# Designing a nanobody against YwnH

The target is the putative phosphinothricin acetyltransferase YwnH from Anaeromyxobacter.

Target sequence: MRVRRLEPADLDACLDLFAAVCAERRWLATEPPVDRREVRRGWEALLGTGEGTLLLAEAGAGAPPAGLAMLVGRTLPQLGMLVASGSRRQGVGDALVRAAVGWARAAGARELVLHVFPHNTAARALYAKHGFAQTAVLRRAFPRSTGERWDAIRMTKPLRAGGDGG

Starting nanobody, numbered sequentially along the chain: EVQLVESGGGLVQPGGSLRLSCTASGMISSINTMGWYRQAPGNQRELAATISSGGSTDYADSVKGRFTISRDKNTVYLQMNSLKPEDTAVYYCHLIEYRLGLLIRFYWGQGTQVTVSS

Computed backbone of the complex, before any changes:
């Protein structure tokens, strides 16, 4: 599994993947219909600023995207990620988290923060394995199309430049 | 549609203090980062300070120890002490709104002028 920075030529395939995961209505705050122009605009702005990055997981050069990670903020990075439904439980998430932590350390970040729905027990276990710990619950933070409001769990990983046991 | 409303700029002598404030009006995600960028004439816009909705802060080296960022929900404050002529710039409020997953939105205020002059 390769992880690399997303390039402009990857945008359409990655937007397709994002929309497909949103359509599951389980893992991400965004639900269909997905405003693809809005998402593209945000991703392009992030890639243009140097204040974050987008990472793409692929099985090999030219393979379809298996997963995505977004890091926003150089000094206080926020991590978001997804894995294609057909690629789950194949180490894609581990590769993305390792690459995200590497990027954050290289950027000099003191910590890496993410948010995850409580019912996403697979993602929570993955993050815990990589040294993230729950630091807050954001109650009823995300309205759903059904009228429900879902909680989110904040998880934080402390970082240090080189060699910290963390 | 989120709007950022800034206030607190003005003219001050070297060594003086100013306090900027910025309020995000409208509905925003509870997961966000607010802060201040500044732009002097002829220069690129640069970060001054940021604060996350979780309370984590960061500062440009040029302002550490002199500027303090704080927030109360959707209002961010920048306390600027020991001001120098080099701090003269337009200060822009900035909001990054995260939608859990991979959707982000960026917002900028109209800017407020800070002038440090004897």
């Amino acid at each position: 599994m390769r992880v690399r920075r997303l390039e402009p030529a990857d945008l359409d395939a990655c937007l397709d993947l994002f929309a497909a995961v949103c359509a599951e209505r389980r893992w991400l705050a965004t639900e269909p219909p997905v405003d693809r122009r809005e998402v593209r605009r945000g991703w392009e702005a992030l890639l243009g600023t140097g204040e974050g990055t987008l990472l793409l997981a692929e099985a090999g050069a030219g393979a379809p995207p298996a997963g995505l990670a977004m890091l926003v903020g150089r000094t206080l990075p926020q991590l978001g990620m997804l894995v294609a439904s057909g690629s789950r439980r194949q180490g894609v998430g581990d590769a993305l988290v390792r690459a995200a932590v590497g990027w954050a350390r290289a950027a000099g970040a003191r910590e890496l923060v993410l948010h995850v729905f409580p019912h996403n027990t697979a993602a929570r276990a993955l993050y815990a394995k990589h040294g993230f710990a729950q630091t807050a619950v954001l109650r009823r933070a995300f309205p759903r199309s059904t009228g429900e409001r879902w909680d989110a769990i904040r998880m934080t990983k402390p970082l240090r430049a080189g060699g910290d046991g963390g | 549609e989120v709007q950022l409303v800034e206030s607190g700029g003005g003219l001050v002598q070297p060594g003086g203090s100013l306090r900027l404030s910025c309020t995000a009006s409208g509905m925003i995600s509870s997961i966000n980062t607010m802060g201040w960028y500044r732009q002097a004439p002829g220069n690129q816009r640069e970060l001054a300070a940021t604060i996350s909705s979780g309370g984590s802060t960061d500062y440009a080296d040029s302002v550490k120890g002199r500027f303090t960022i704080s927030r109360d929900k959707n209002t961010v404050y920048l306390q600027m002490n020991s001001l120098k002529p080099e701090d003269t710039a337009v200060y822009y409020c900035h909001l990054i709104e995260y939608r859990l997953g991979l959707l982000i939105r960026f917002y900028w205020g109209q800017g407020t002028q800070v002038t440090v002059s004897s």

All structures here are modeled, so every effect on binding is a prediction rather than a measurement.

## CDR3 and its CDR2 neighbors

Problem: With the starting design as the reference, what follows from changing the binder's Ser56 to Trp and Leu102 to Gly?

Solution: The pair is predicted to bind far worse, and no reliable pose emerges. Ser56 hydrogen-bonded to target Glu111, while Leu102 filled a hydrophobic pocket including target Phe18, Trp43, Met70 and Leu82. Glycine would leave that pocket empty, though either replacement could be responsible.

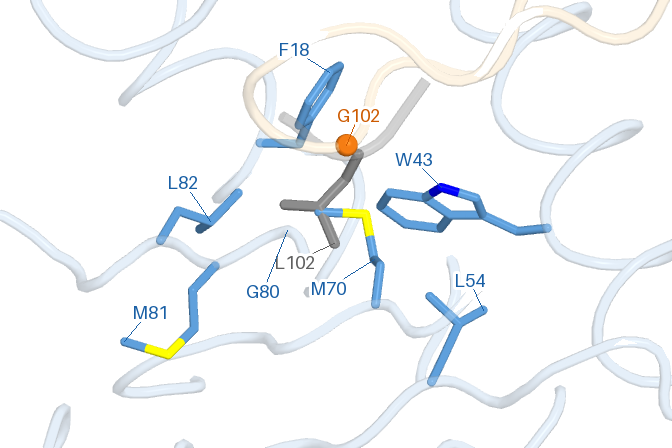
Leu102 to Gly near target Phe18, Trp43, Met70 and Leu82, with the old side chain gray, the new residue orange and target residues blue. Throughout, dashed lines are the polar contacts of just the one model drawn; some don't hold up in repeat predictions, and the text doesn't count them.

Problem: How does the binder fare with Ile96 to Leu?

Solution: It comes out behind in the prediction. Ile96 rested against target Val72, and the variant cannot be placed with confidence. Both side chains are hydrophobic and equal in size, so branching may matter.

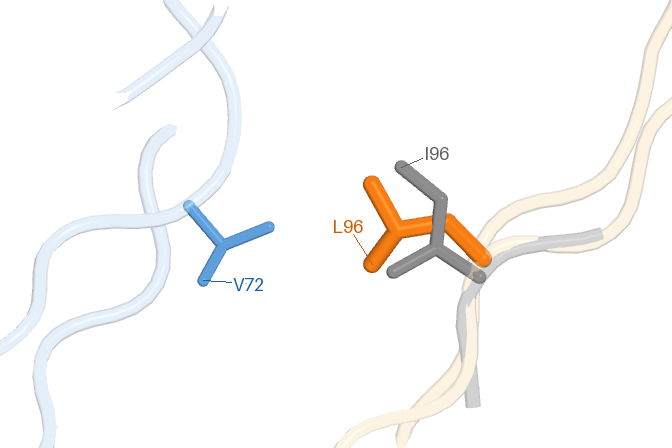
Ile96 to Leu beside target Val72, overlaid on the earlier pose.

Problem: What does Leu103 to Tyr do in the binder's CDR3?

Solution: It is predicted to strengthen binding greatly and becomes the reference. Like leucine, tyrosine lies against target Glu38 and Val39, but it also hydrogen-bonds to Glu38. A ring with a polar tip plausibly suits this partly charged helix surface.

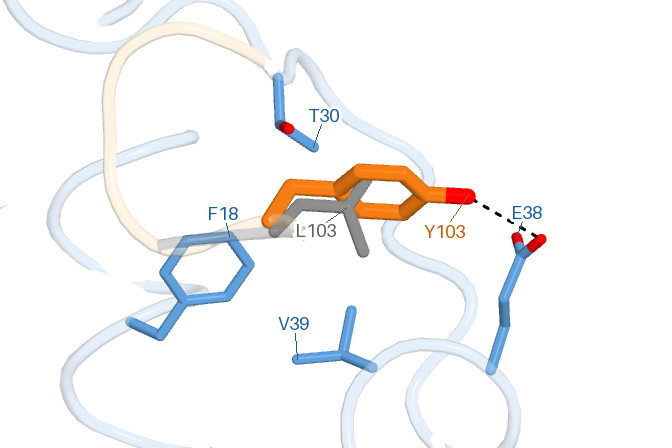
Leu103 to Tyr near target Glu38 and Val39.

Problem: What if the binder takes Ile104 to Arg and Arg105 to Pro?

Solution: The prediction puts it far behind, without a dependable pose. Ile104 touched target Gly42, Met70 and Val72, a nonpolar patch where charge is probably unwelcome. Proline also cannot make Arg105's salt bridge to target Glu38.

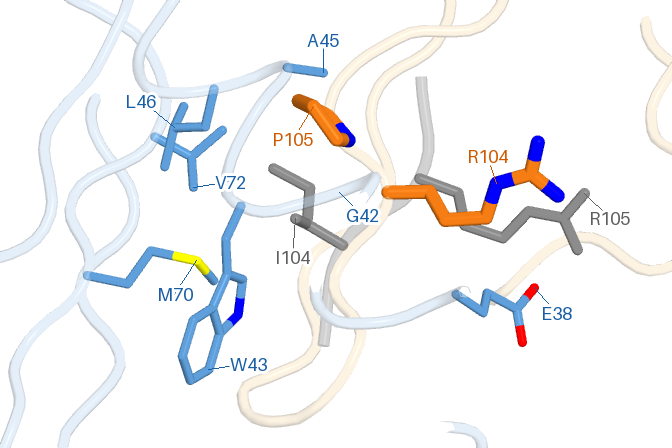
Ile104 to Arg and Arg105 to Pro near target Glu38, Met70 and Val72, overlaid on the earlier pose.

## The pocket around target Phe18 and Met70

Problem: This round changes the binder's Tyr98 to Leu and Leu102 to Glu. What happens?

Solution: Predicted binding is much weaker. In a different pose, residue 98 moves from target Val72 and Gln78 to Ala29 and Thr30. Glu102 gives up most of the pocket and hydrogen-bonds to that same target loop, perhaps because burying a carboxylate is costly.

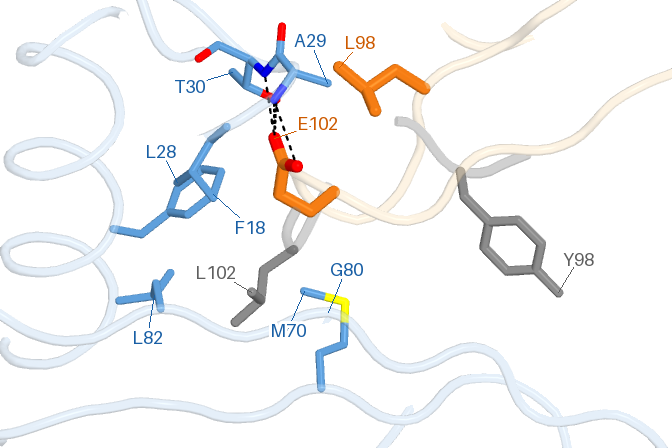
Tyr98 to Leu and Leu102 to Glu near target Phe18, Ala29 and Thr30.

Problem: What about the binder's Leu102 to His alone?

Solution: It is predicted to be very harmful. The binder docks differently, and of leucine's pocket partners, histidine keeps only target Gly80. This isolated replacement suggests that the pocket prefers an aliphatic side chain to a polar ring.

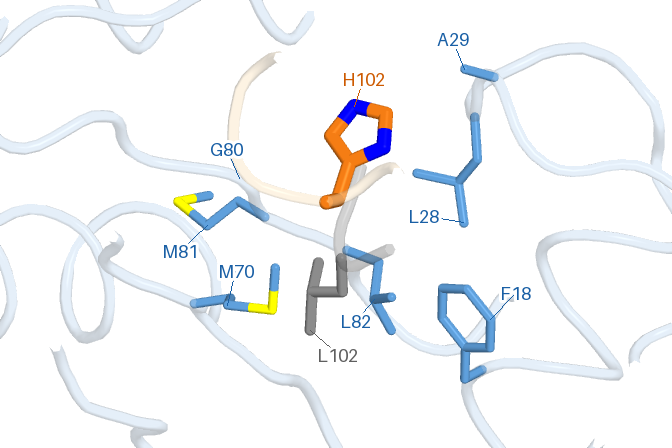
Leu102 to His near target Phe18, Met70 and Gly80.

## The target helix from Glu38 to Leu46

Problem: How do Thr57 to Met and Phe106 to Tyr affect the binder?

Solution: Together they are predicted to weaken binding sharply. Thr57 grazed target Leu76 and Arg110, whereas methionine finds no lasting partner. Phe106 lay against target Ala45 and Leu46, but tyrosine only brushes Leu46, so lost hydrophobic contact may contribute.

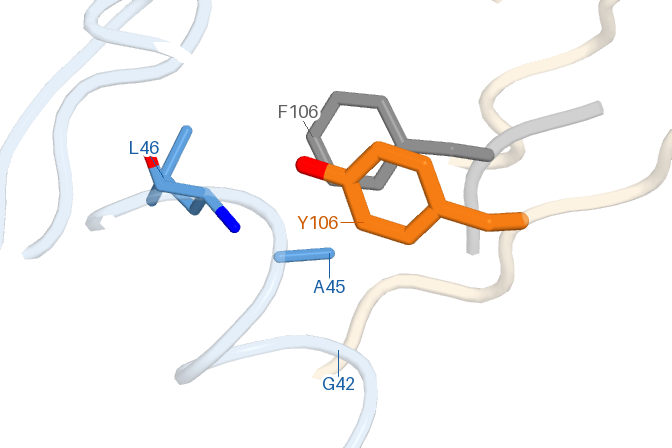
Phe106 to Tyr near target Ala45 and Leu46.

Problem: Where do Tyr103 to Asp and Phe106 to His leave the binder?

Solution: They leave it behind in the prediction. Residue 103 trades its hydrogen bond to target Glu38 for one to Thr30, and the binder's Arg105 loses its salt bridge. Repulsion between aspartate and Glu38 is a possible cause. His106 also makes only glancing contact with the helix.

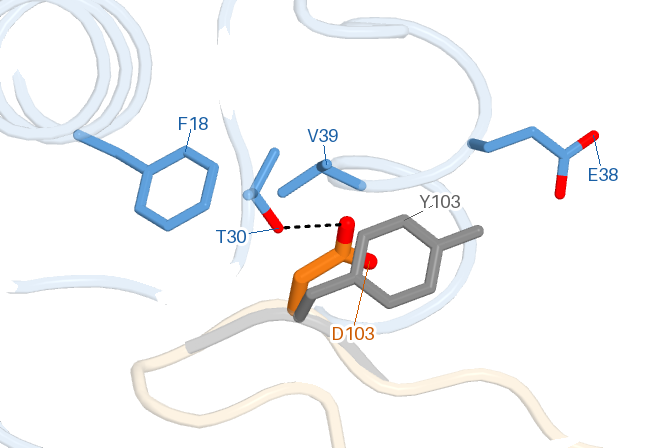
Tyr103 to Asp near target Thr30, Glu38 and Val39.

Problem: What comes of the binder's Ile31 to Ser, in CDR1, with Phe106 to Ile?

Solution: The variant is predicted to bind much worse. The pose shifts, residue 31 leaves target His115, Leu138 and Phe142, and residue 106 leaves Ala45 and Leu46. The binder's Leu100 also loses its backbone bond to target Ala29. Shrinking two hydrophobic supports may unsettle the interface.

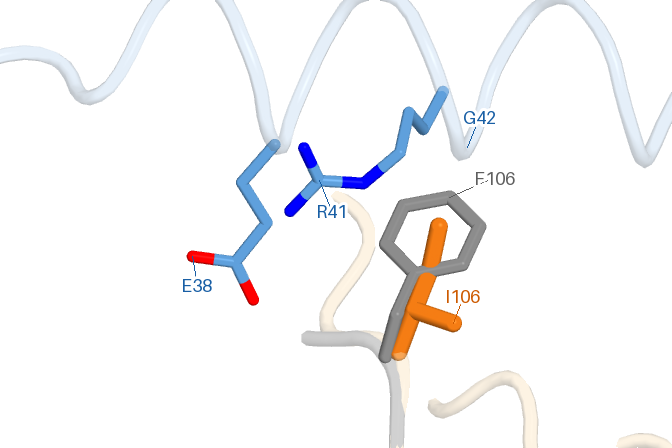
Phe106 to Ile near target Glu38, Arg41 and Gly42, with the old binder overlaid on the new pose.

Problem: What is the effect on the binder of Ile96 to Val with Phe106 to Tyr?

Solution: This pair comes out far behind in the prediction. The shorter valine scarcely reaches target Val72, while Tyr106 keeps phenylalanine's contacts with target Ala45 and Leu46. Such small differences do not explain so large a loss.

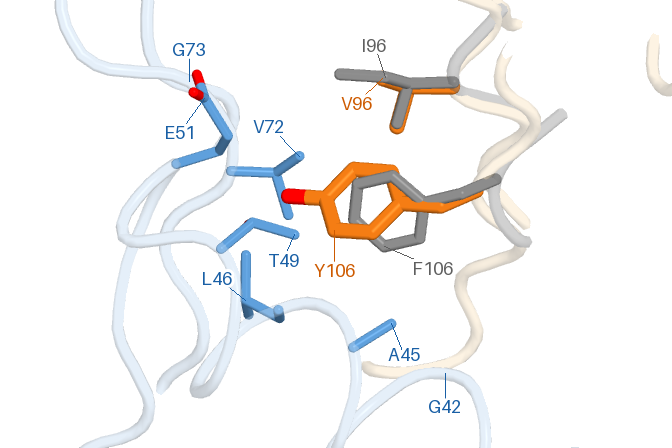
Ile96 to Val and Phe106 to Tyr near target Ala45, Leu46 and Val72.

## The target loop around Ala29 and its surroundings

Problem: How does the binder respond to Leu100 to Ile and Leu102 to Asp?

Solution: Predicted binding weakens greatly, and no trustworthy pose remains. Leu100 nestled against target His115, Val116, Phe117 and Phe142, where isoleucine may fit differently. Aspartate would bring charge to Leu102's hydrophobic pocket, although the two effects cannot be separated.

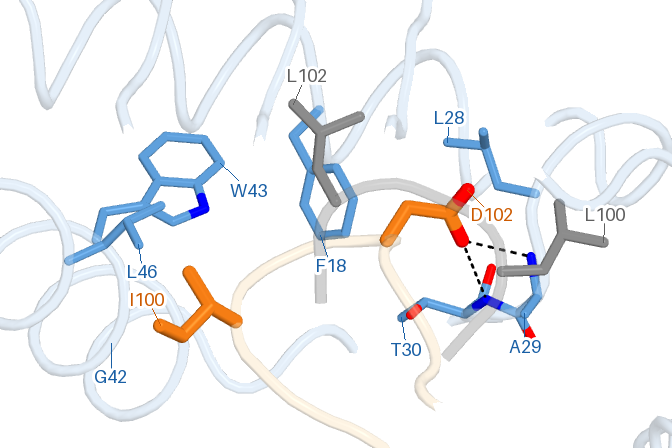
Leu100 to Ile and Leu102 to Asp near target Phe18, Ala29 and Trp43.

Problem: What if the binder carries Ser56 to Glu and Gly101 to Ile?

Solution: The combination is predicted to be very harmful. The pose shifts, taking residue 56 from target Leu76 to Thr49. Where glycine made little contact, Ile101 presses on target His115, Phe117 and Phe142, apparently crowding out the binder's Leu100, which loses Val116, Phe117 and its bond to Ala29.

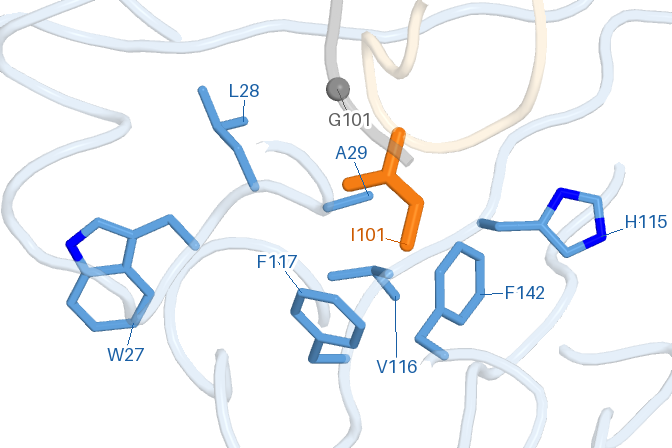
Gly101 to Ile near target Leu28, His115, Phe117 and Phe142.

Problem: What do Ser56 to Gly and Arg99 to Asp do for the binder?

Solution: They are predicted to be helpful, and both enter the reference. Arg99 only skimmed the target, whereas Asp99 sits against target Ala29 and hydrogen-bonds to Thr30, including its backbone. A short carboxylate is a good acceptor for such a loop. Residue 56 still just brushes target Leu76, making aspartate the likelier contributor, though it is never tested alone.

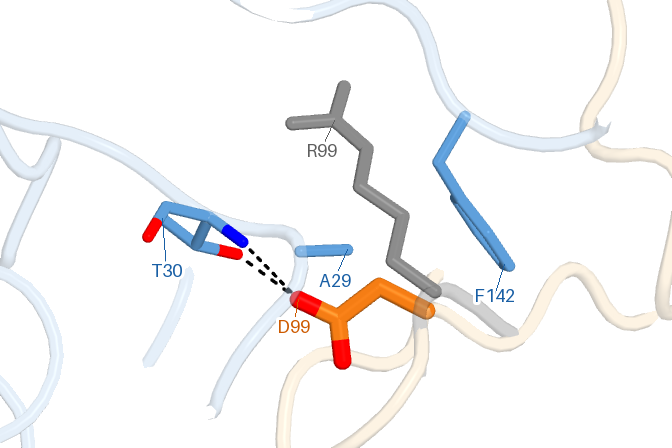
Arg99 to Asp near target Ala29, Thr30 and Phe142.

## The target surface around Val72 and Gln78

Problem: What results from the binder's Tyr98 to His?

Solution: The replacement is predicted to be harmless but no better, so the reference keeps tyrosine. Histidine retains target Gln78 and loses Val72. The binder's Leu100 gives up its bond to target Ala29 but gains contact with Leu28, which may compensate.

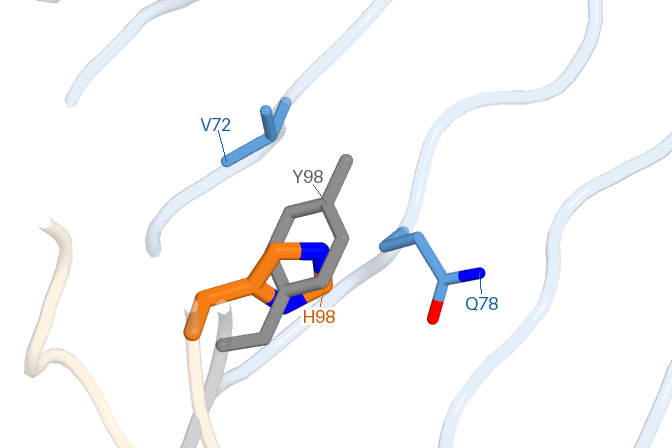
Tyr98 to His near target Val72 and Gln78.

Problem: This round changes the binder's Gly54 to Trp and Tyr103 to Ala. How does it fare?

Solution: It comes out ahead in the prediction and becomes the reference. Glycine hardly reached target Arg154, but tryptophan spreads across Leu76, Gln78, Val113, His115 and Arg154 and hydrogen-bonds to Leu76's backbone. As the pose shifts, Ala103 loses the bond to target Glu38 and makes a backbone bond to Trp43. The new aromatic contact may outweigh that loss, but neither replacement is isolated.

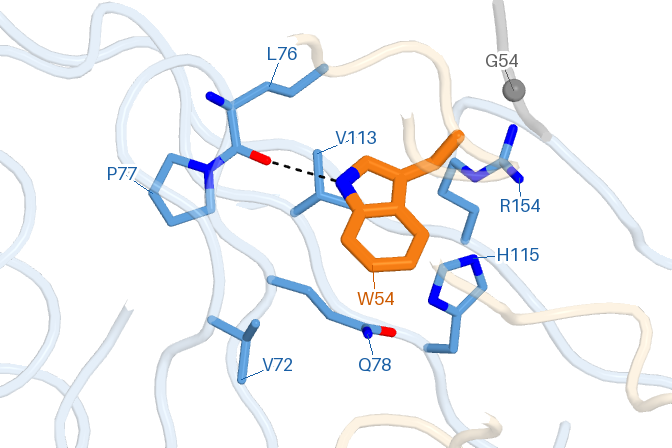
Gly54 to Trp near target Leu76, Gln78, Val113, His115 and Arg154.

Problem: What follows from the binder's Tyr98 to Asp and Phe106 to Met?

Solution: The design is predicted to bind far worse. Asp98 exchanges contact with target Val72 for a hydrogen bond to Gln78, and residue 106 moves from target Gly42 to Ala45 and Leu46. The binder's Arg105 regains its salt bridge, while Leu100 loses target Val116. The new contacts may not repay the removal of two aromatic rings.

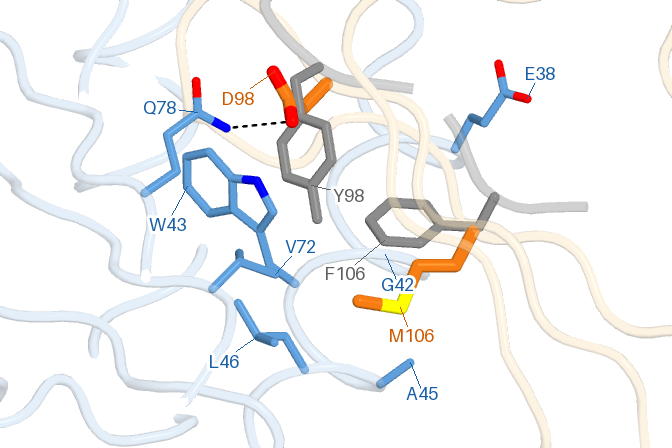
Tyr98 to Asp and Phe106 to Met near target Ala45, Leu46, Val72 and Gln78.

## CDR3 beside target Phe18 and Thr30

Problem: How do Leu102 to Thr and Arg105 to Val affect the binder?

Solution: They are predicted to weaken binding. Threonine keeps target Met70 and reaches Leu68, Ala69 and Leu82, but loses Phe18, Leu28 and Gly80. Val105 rests on target Glu38, which arginine now barely met. The binder's Asp99 also rearranges its hydrogen bonds, so a smaller, more polar residue 102 may disturb the loop.

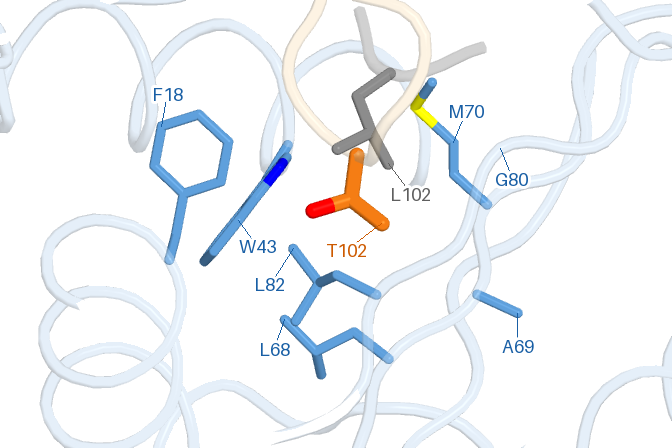
Leu102 to Thr near target Phe18, Trp43, Met70 and Leu82.

Problem: What happens to the binder with Ser29 to His and Ile104 to Glu?

Solution: It falls behind in the prediction. His29 meets target Phe142 more fully than serine did, but residue 104 leaves target Phe18 to hydrogen-bond with Thr30. That polar bond may be a poor exchange for hydrophobic contact.

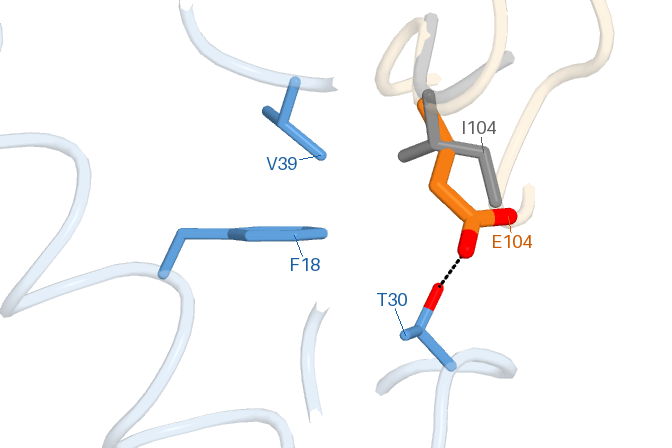
Ile104 to Glu near target Phe18, Thr30 and Val39.

## What this target wants from a binder

The best design carries Gly54 to Trp, Ser56 to Gly, Arg99 to Asp and Leu103 to Ala (by way of Tyr), and is predicted to bind far better than the start.

Final sequence: EVQLVESGGGLVQPGGSLRLSCTASGMISSINTMGWYRQAPGNQRELAATISSWGGTDYADSVKGRFTISRDKNTVYLQMNSLKPEDTAVYYCHLIEYDLGLAIRFYWGQGTQVTVSS

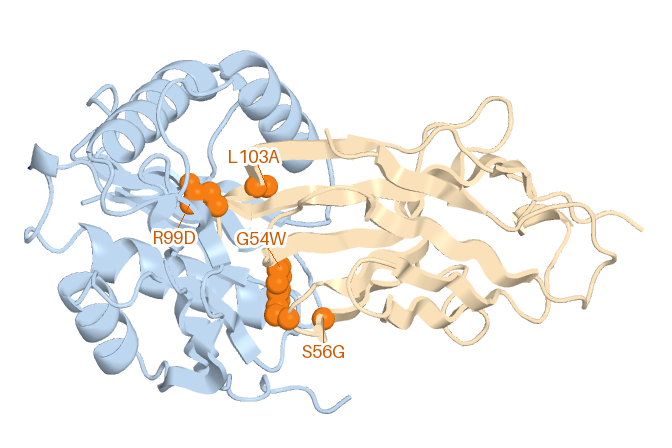
The final complex, with the target pale blue, the binder pale orange and side chains that differ from the start as orange spheres.

The predictions favor a hydrophobic CDR3, with Leu102 against target Phe18 and Met70, Leu100 against His115 and Phe117, and Ile104 beside Phe18. Around it they favor the binder's Trp54 near target Leu76 and Arg154, Asp99 bonding to the Ala29–Thr30 loop, and Ile31 against Phe142. Binder position 98 accepts tyrosine or histidine, while 103 does well as tyrosine or, alongside Trp54, as alanine.

They disfavor polar or tiny residues at binder position 102, charge at 104, bulk at 101, and replacing Ile96 or Phe106. Most of these cautions rest on paired replacements, with only Leu102 to His and Ile96 to Leu predicted to be harmful on their own.